Designing a minibinder against a Streptomyces RidA family protein

The target is a RidA family protein from Streptomyces.

Target sequence: MAEANMAVEEQGSPGTTFLVAPTADTDMMDKLGLGGAALAGDRLFAGAMAINLKTLARLEEAKTVADETRICLDSVKATLERGGGTLSDIAKMTCYASDQEHIPEMWRTLNDIFAPGPCPKRITLVAGIAGDCRVEFEILAVVPQEDGR

Starting binder sequence: MSEKEEAIKSLEQYLSNLEKYVEARKEPDSPDYINAYFNLQFLLKILKYLAEKDIGVDEEDVEKLSDNPDELTDEEVQQQIEIVKAEIERLKNS

Structure prediction before any mutation:
């Protein structure tokens, strides 16, 4: 687990490290103009979609909005671990739904994921989302730094 | 999902957005037009990547697809649709 979650560091601006999953297809990401999550000091920035980048289609596992939300938050959790944090380190999140009808199920699922701890401050918007995804998330986290950093 | 299934799905997504694009460009200020155009641009990059990696998609057919569909006549966009439908059928029958 630890080795699978180790960050693959890439050059960024001074003070910023990009966190790319070890299994990521970096050649494809580069050609599509996509980047990984970013760590700047103790601030971690990440987004998540349950999308297959080779098809621009929602993952088959994302059958319900709840499934889709859990997939996204599993991705966020993995990214936080690569940056030295956990879900409890999320300070703020923005939630996007492709239709207002998806919001109740999305919110219930988020509440379940964060229980029994406090939910982060979140703002929810209805917006077009790439492909046929129904939800998308972006987060800001404050993560512990190694050696008291 | 297998590489063949992924290629078919990518082409089906391209076809779906191309069909939406044809209808939506009658009203180019609409969100539907903007979304279809954006999805087509991204999917073309995906199809070119798949063709380059020899993952199901025929490079010659992808090269026929325009990266600027706004410059195409309605007849030319219909030709794009026919190319994509034929490629999907080929893969499903291979």
């Amino acid at each position: 687990m630890a080795e699978a979650n180790m960050a693959v560091e890439e050059q960024g601006s001074p003070g910023t490290t990009f966190l790319v999953a070890p299994t990521a297809d970096t050649d494809m990401m580069d050609k599509l103009g996509l980047g990984g999550a970013a760590l700047a000091g103790d601030r971690l920035f990440a987004g998540a979609m349950a999308i297959n980048l080779k098809t621009l289609a929602r993952l088959e596992e994302a059958k319900t909005v709840a499934d889709e939300t859990r997939i996204c938050l599993d991705s966020v959790k993995a990214t936080l671990e690569r940056g030295g944090g956990t879900l409890s380190d999320i300070a703020k999140m923005t939630c996007y739904a492709s239709d207002q009808e998806h919001i109740p199920e999305m919110w219930r699922t988020l509440n379940d994921i964060f229980a029994p701890g406090p939910c982060p401050k979140r703002i929810t918007l209805v917006a077009g989302i790439a492909g046929d995804c129904r939800v998308e998330f972006e987060i800001l986290a404050v993560v512990p730094q190694e050696d008291g950093r | 999902m297998s590489e063949k299934e992924e290629a078919i799905k990518s082409l089906e997504q391209y076809l779906s957005n191309l069909e939406k694009y044809v209808e939506a460009r009658k009203e180019p200020d609409s969100p539907d037009y903007i979304n279809a155009y954006f999805n087509l641009q991204f999917l073309l990059k995906i199809l070119k990547y798949l063709a380059e990696k020899d993952i199901g998609v025929d490079e010659e057919d992808v090269e026929k697809l325009s990266d600027n569909p706004d410059e195409l006549t309605d007849e030319e966009v219909q030709q794009q649709i026919e190319i994509v439908k034929a490629e999907i059928e080929r893969l499903k029958n291979s």

Every structure and binding outcome here comes from prediction, and none from measurement.

Problem. Each design alters the template, the best binder so far, which at first is the starting sequence. Binder Leu47, in helix 2, has no steady contact with the target. Is changing leucine 47 to asparagine predicted to favour binding?

Solution. Yes, the prediction is favourable. Asn47 makes no steady contact either, while binder Glu6 loses its packing against target Thr55 and binder Ile46 its packing against target Leu56. These contacts do not explain the gain. The design becomes the template.

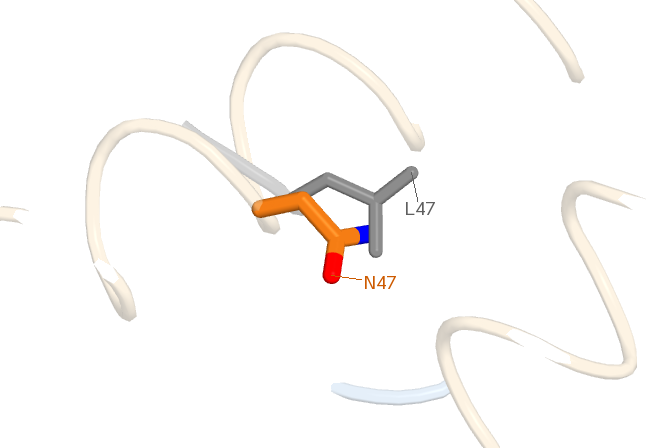
Leucine 47 to asparagine, with the old side chain gray and the new one orange; target residues, blue in these close-ups, are too distant to appear. Each close-up shows one of several predicted models, with close polar atoms joined by dashes; the text goes by what most predictions agree on, which may be fewer bonds.

Problem. Binder Lys9, in helix 1, rests against target Thr55. Would changing lysine 9 to proline be expected to raise or lower binding?

Solution. Lower it, most likely, and by a lot. No reliable binding arrangement emerges. The lysine's reach toward Thr55 may matter, and proline, which lacks a backbone amide hydrogen, probably also strains the helix. The template stays.

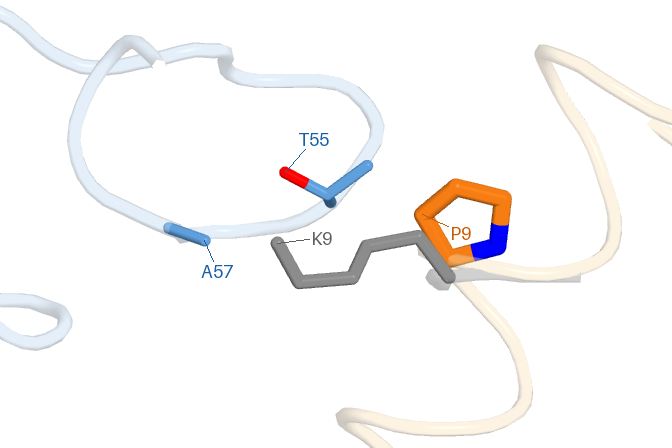
Lysine 9 to proline, overlaid on the template's pose, with target Thr55 and Ala57.

Problem. Binder Ile46, in helix 2, lies against target Leu32 and Lys54. True or false: changing isoleucine 46 to threonine weakens predicted binding.

Solution. True, it is predicted to bind less tightly. Thr46 keeps Lys54 but loses Leu32. Binder Leu43 picks up target Thr55, while binder Gln13 loses its hydrogen bond to the backbone of target Leu56. Threonine is smaller and more polar, so it probably covers this nonpolar patch less well. Ile46 is kept.

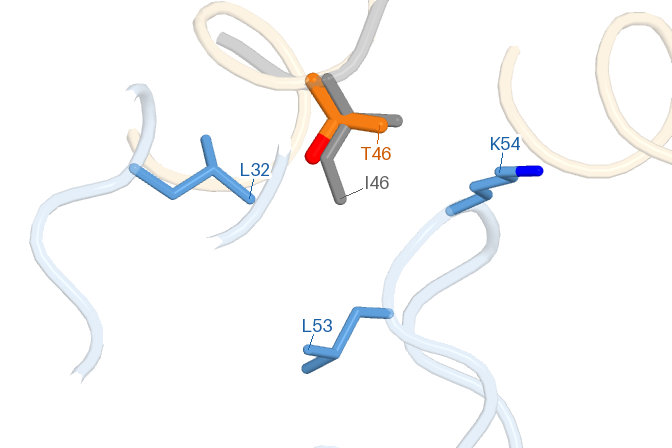
Isoleucine 46 to threonine, with target Leu32, Leu53 and Lys54.

Problem. Binder Glu52, in helix 2, forms a salt bridge with target Lys31. Does the model treat glutamate 52 to threonine as a favourable substitution?

Solution. No, it is strongly unfavourable, and the binder can no longer be placed with confidence. A short, neutral threonine cannot supply the salt bridge and suits a helix less well, and either could contribute. Glu52 remains.

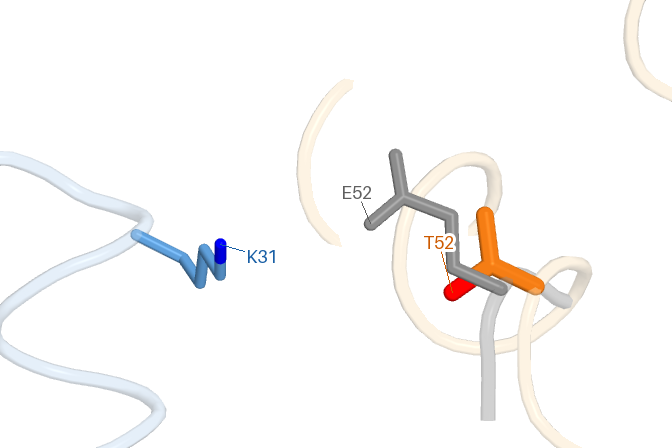
Glutamate 52 to threonine, with target Lys31.

Problem. Binder Ser10, in helix 1, hydrogen-bonds to the backbone of target Lys54 and touches target Thr55. Should changing serine 10 to glutamate raise or lower predicted binding?

Solution. It lowers it sharply, leaving the modelled complex uncertain. Serine's small hydroxyl can donate a hydrogen bond at close range to the target's loop, where a longer side chain probably does not fit. The template is unchanged.

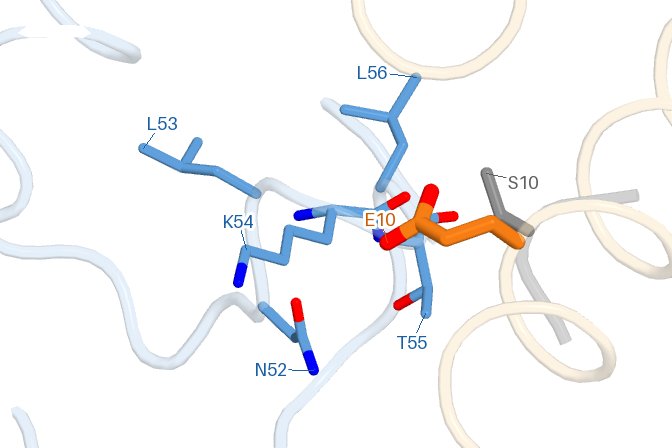
Serine 10 to glutamate, overlaid on the template's pose, with target Asn52 through Leu56.

Problem. In binder helix 2, Asn35 has no steady target contact, and Lys53 forms a salt bridge with target Asp27. True or false: changing asparagine 35 to valine together with lysine 53 to aspartate gives a design predicted to bind less tightly than the template.

Solution. True, far less tightly. There is no dependable structure to inspect, and this design alone cannot show which substitution is responsible. The pair is set aside.

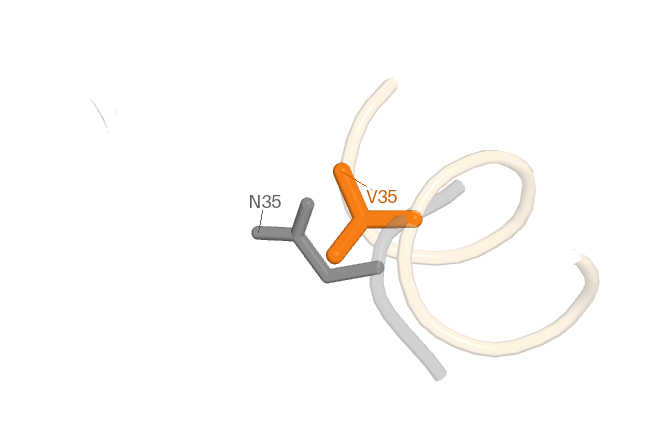
Asparagine 35 to valine, overlaid on the template's pose, with no target residue near enough to draw.

Problem. Binder Phe42, in helix 2, nestles against target Leu32, Leu53 and Leu56. Is phenylalanine 42 to proline a favourable substitution in the prediction?

Solution. No, it is very unfavourable, and the model finds no convincing way to dock the binder. Proline removes a broad nonpolar surface from these leucines and probably distorts the helix that carries much of the interface. The template stands.

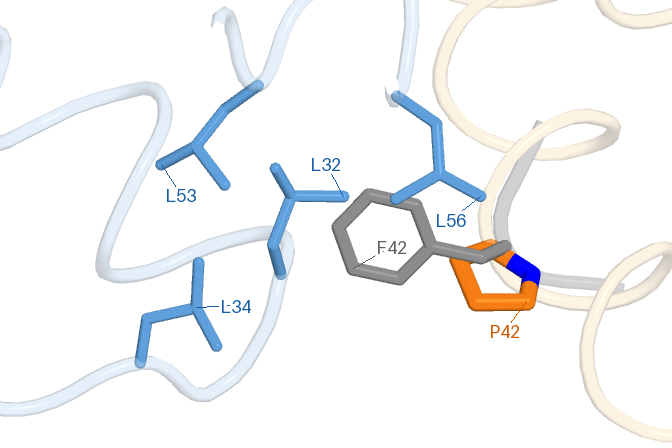
Phenylalanine 42 to proline, overlaid on the template's pose, with target Leu32, Leu34, Leu53 and Leu56.

Problem. Return to binder Lys9 and its contact with target Thr55. Would lysine 9 to tyrosine be expected to strengthen or weaken binding?

Solution. Weaken it, most likely, and greatly. The binder's placement becomes doubtful. Tyrosine does not break a helix as proline does, so the two results together suggest that lysine's flexibility or positive charge is useful here. Lys9 is kept.

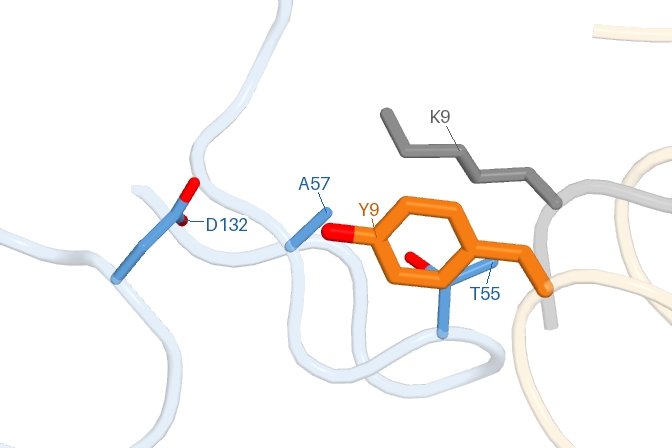
Lysine 9 to tyrosine, with target Thr55, Ala57 and Asp132.

Problem. Binder Glu6, in helix 1, hydrogen-bonds to target Asn52 and leans on target Lys54. True or false: changing glutamate 6 to arginine reduces predicted binding.

Solution. True, and the reduction is large, with no trustworthy complex to examine. Arginine probably brings positive charge close to Lys54, and it cannot accept a hydrogen bond as a carboxylate does. The template stays.

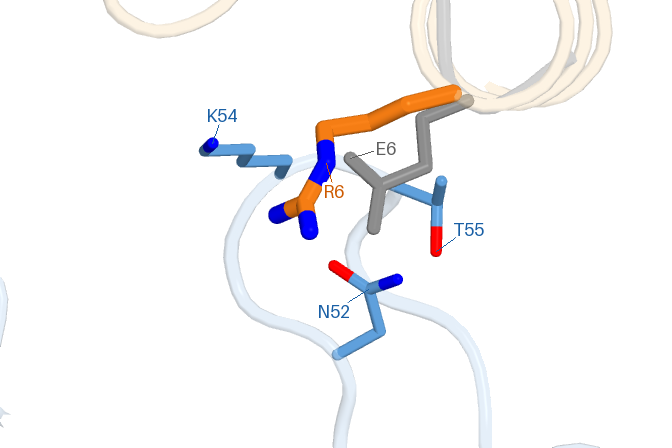
Glutamate 6 to arginine, overlaid on the template's pose, with target Asn52, Lys54 and Thr55.

Problem. Starting from the same binder Glu6, beside target Asn52 and Lys54, is glutamate 6 to lysine predicted to be favourable?

Solution. No, it is strongly unfavourable, and again the binding arrangement is unresolved. Two differently shaped basic residues give the same result, which points to the charge reversal as the likely cause. Glu6 remains.

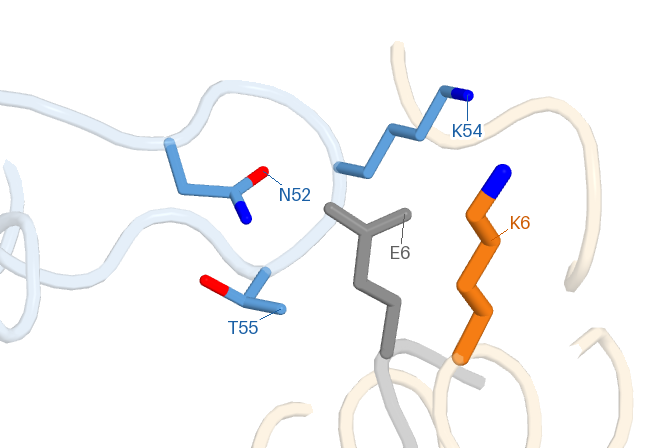
Glutamate 6 to lysine, overlaid on the template's pose, with target Asn52, Lys54 and Thr55.

Problem. Binder Lys53 pairs with target Asp27. Would lysine 53 to aspartate, made on its own, be expected to raise or lower binding?

Solution. Raise it, most likely. Asp53 forms a salt bridge with target Lys31 instead, and an acid may suit that neighbour better than another lysine does. Binder Asn39 gains a hydrogen bond to the backbone of target Gly131, and binder Glu6 and Lys9 gain contact with target Thr55 and Ala57, respectively. Meanwhile, binder Ser10 loses its packing on Thr55, and binder Tyr49 loses its hydrogen bond to target Asp25 and its contact with target Met28.

The earlier double substitution therefore seems to suffer from Val35, alone or in combination with Asp53. This design, carrying Asn47 and Asp53, becomes the template.

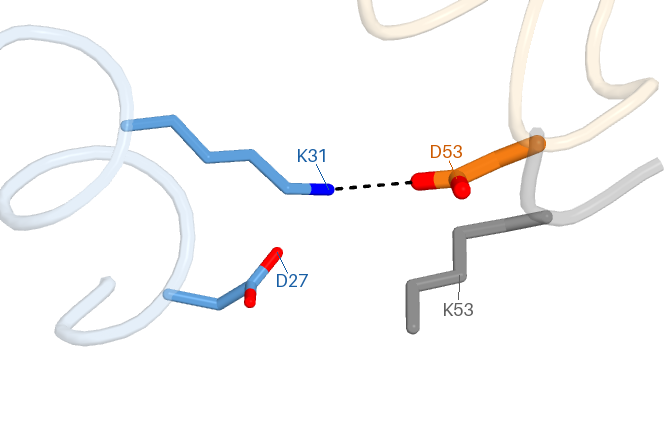
Lysine 53 to aspartate, with target Asp27 and Lys31.

Problem. Binder Leu43, in helix 2, sits against target Leu56. True or false: with leucine 43 changed to glutamine, predicted binding is weaker than the template's.

Solution. True, much weaker, and the model cannot settle on a bound structure. Two leucines make a well-matched nonpolar contact, which glutamine's different shape and polar amide probably spoil. Leu43 is kept.

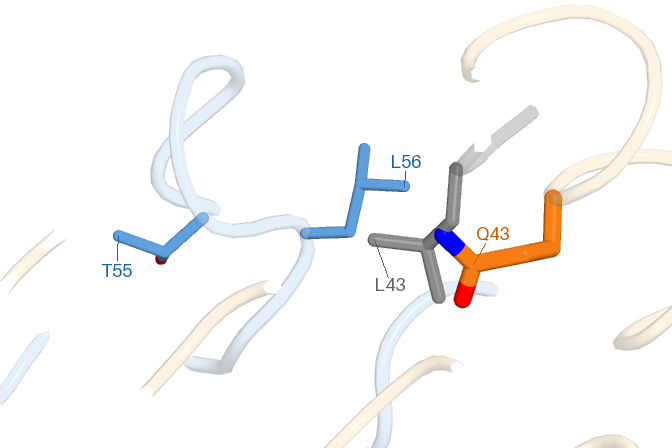
Leucine 43 to glutamine, with target Thr55 and Leu56.

Problem. In the present template, binder Phe42 touches target Leu32, Leu34 and Leu56. Does the prediction favour changing phenylalanine 42 to aspartate?

Solution. No, it is unfavourable, though less severely than proline is on the earlier template. Asp42 still touches Leu56 but reaches neither Leu32 nor Leu34. A short, charged side chain is probably a poor partner for a cluster of leucines. The template is unchanged.

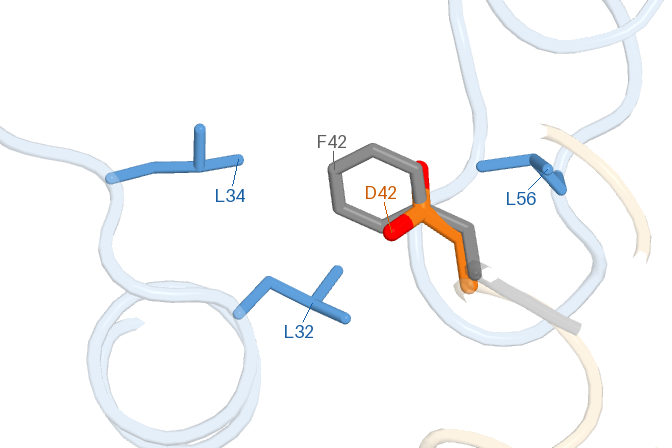
Phenylalanine 42 to aspartate, with target Leu32, Leu34 and Leu56.

Problem. Binder Ser10 still hydrogen-bonds to the backbone of target Lys54. Would serine 10 to leucine move predicted binding up or down?

Solution. Down, and a long way, with no credible placement of the binder. Charged glutamate and nonpolar leucine both fare badly here, so their shared bulk or the loss of the hydroxyl is the likely explanation. Ser10 remains.

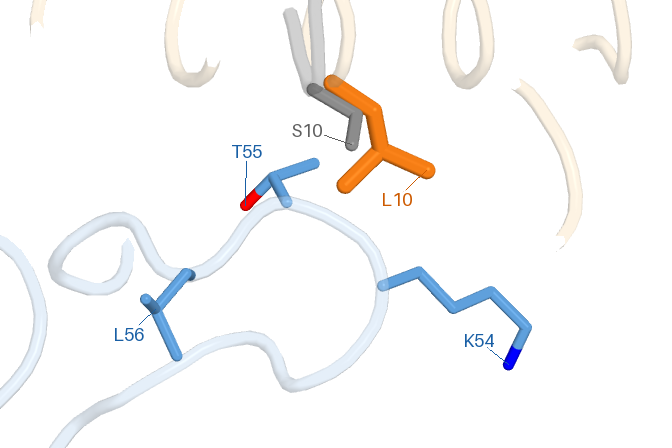
Serine 10 to leucine, overlaid on the template's pose, with target Lys54, Thr55 and Leu56.

Problem. Binder Gln13, in helix 1, hydrogen-bonds to the backbone of target Leu56 and touches both that residue and target Ala57. Binder Phe42 meets target Leu32, Leu34 and Leu56. True or false: changing glutamine 13 to methionine together with phenylalanine 42 to methionine weakens predicted binding.

Solution. False; the design is predicted to bind more tightly. Met13 gives up Leu56, keeps Ala57 and reaches target Gly131 and Asp132. Met42 keeps Leu32 and Leu56 but loses Leu34. Flexible, nonpolar methionines may mould themselves to these surfaces, although neither substitution can be credited separately. Both enter the template.

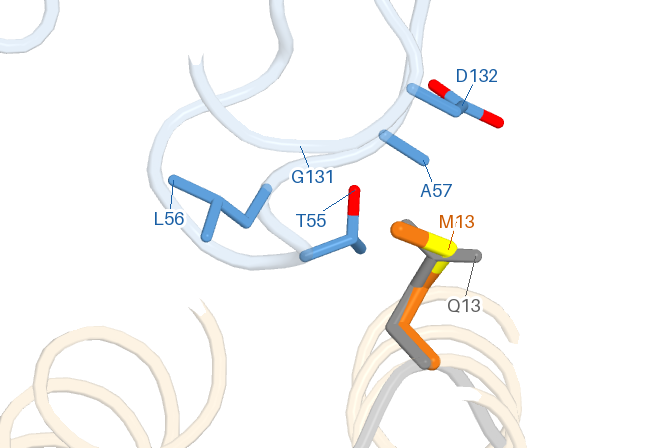
Glutamine 13 to methionine, with target Thr55, Leu56, Ala57, Gly131 and Asp132.

Problem. Binder Glu6 now hydrogen-bonds to target Asn52 and touches target Lys54 and Thr55. Is glutamate 6 to aspartate predicted to help binding?

Solution. It is predicted to be about neutral, neither helpful nor harmful. Asp6 makes the same contacts. Set beside the arginine and lysine results, this suggests that the carboxylate matters more than the exact length of the side chain. The template keeps Glu6.

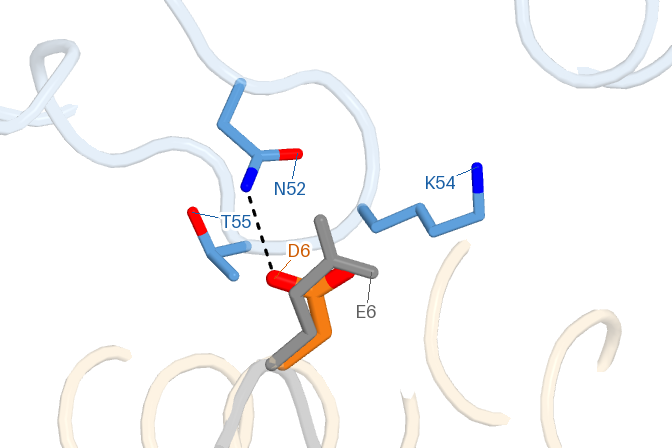
Glutamate 6 to aspartate, with target Asn52, Lys54 and Thr55.

Problem. Binder Ser10 bonds to the backbone of target Lys54 and touches target Thr55, while binder Leu43 contacts target Leu56. Would serine 10 to leucine together with leucine 43 to tryptophan be expected to raise or lower binding?

Solution. Lower it, most likely, and steeply. No well-defined complex results. Leu10 alone is very damaging on the previous template and could account for this, so the effect of Trp43 remains unknown. Neither substitution is kept.

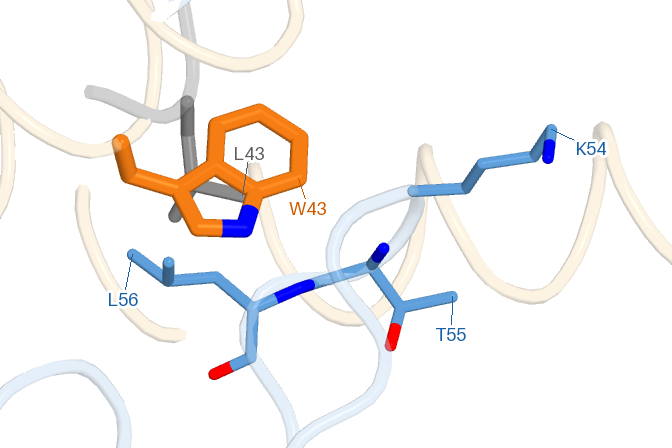
Leucine 43 to tryptophan, overlaid on the template's pose, with target Lys54, Thr55 and Leu56.

The best design overall combines leucine 47 to asparagine, lysine 53 to aspartate, glutamine 13 to methionine and phenylalanine 42 to methionine. It is predicted to bind far better than the starting design, and its interface is modelled with confidence.

Final binder sequence: MSEKEEAIKSLEMYLSNLEKYVEARKEPDSPDYINAYFNLQMLLKINKYLAEDDIGVDEEDVEKLSDNPDELTDEEVQQQIEIVKAEIERLKNS

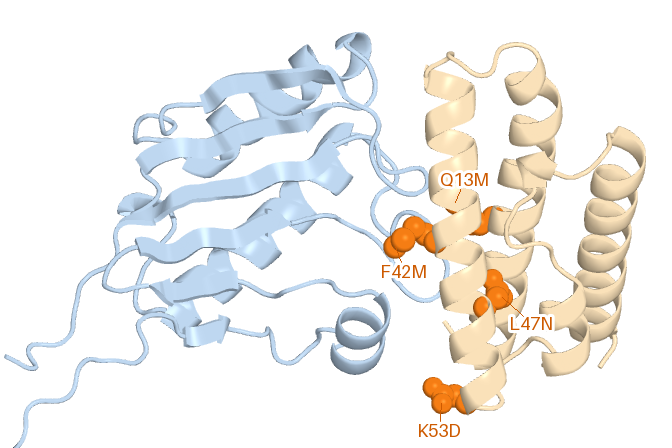
The whole final complex, with the target pale blue, the binder pale orange and the side chains that differ from the start as orange spheres.

Along the target's loop from Asn52 to Ala57, the predictions favour an acid at binder position 6, a lysine at 9 and a small serine at 10 that bonds to the backbone. Against target Leu32 and Leu56, they favour nonpolar side chains on helix 2, supplied by binder Met42, Leu43 and Ile46. Binder Met13, adopted together with Met42, extends the interface to target Gly131 and Asp132, and binder Asn39 bonds to the Gly131 backbone.

Near target Lys31, which binder Tyr49 also contacts, the predictions favour acids. Binder Asp53 makes the salt bridge despite lying near target Asp27, and binder Glu52 appears worth keeping, though it shows no steady contact in the final complex. Asparagine is preferred to leucine at binder position 47, for reasons the contacts do not reveal.

In the binder, the predictions argue against positive charge at 6, tyrosine at 9, larger side chains at 10, polar or charged replacements at 42, 43 and 46, threonine at 52, proline at 9 or 42 and, less certainly, valine at 35.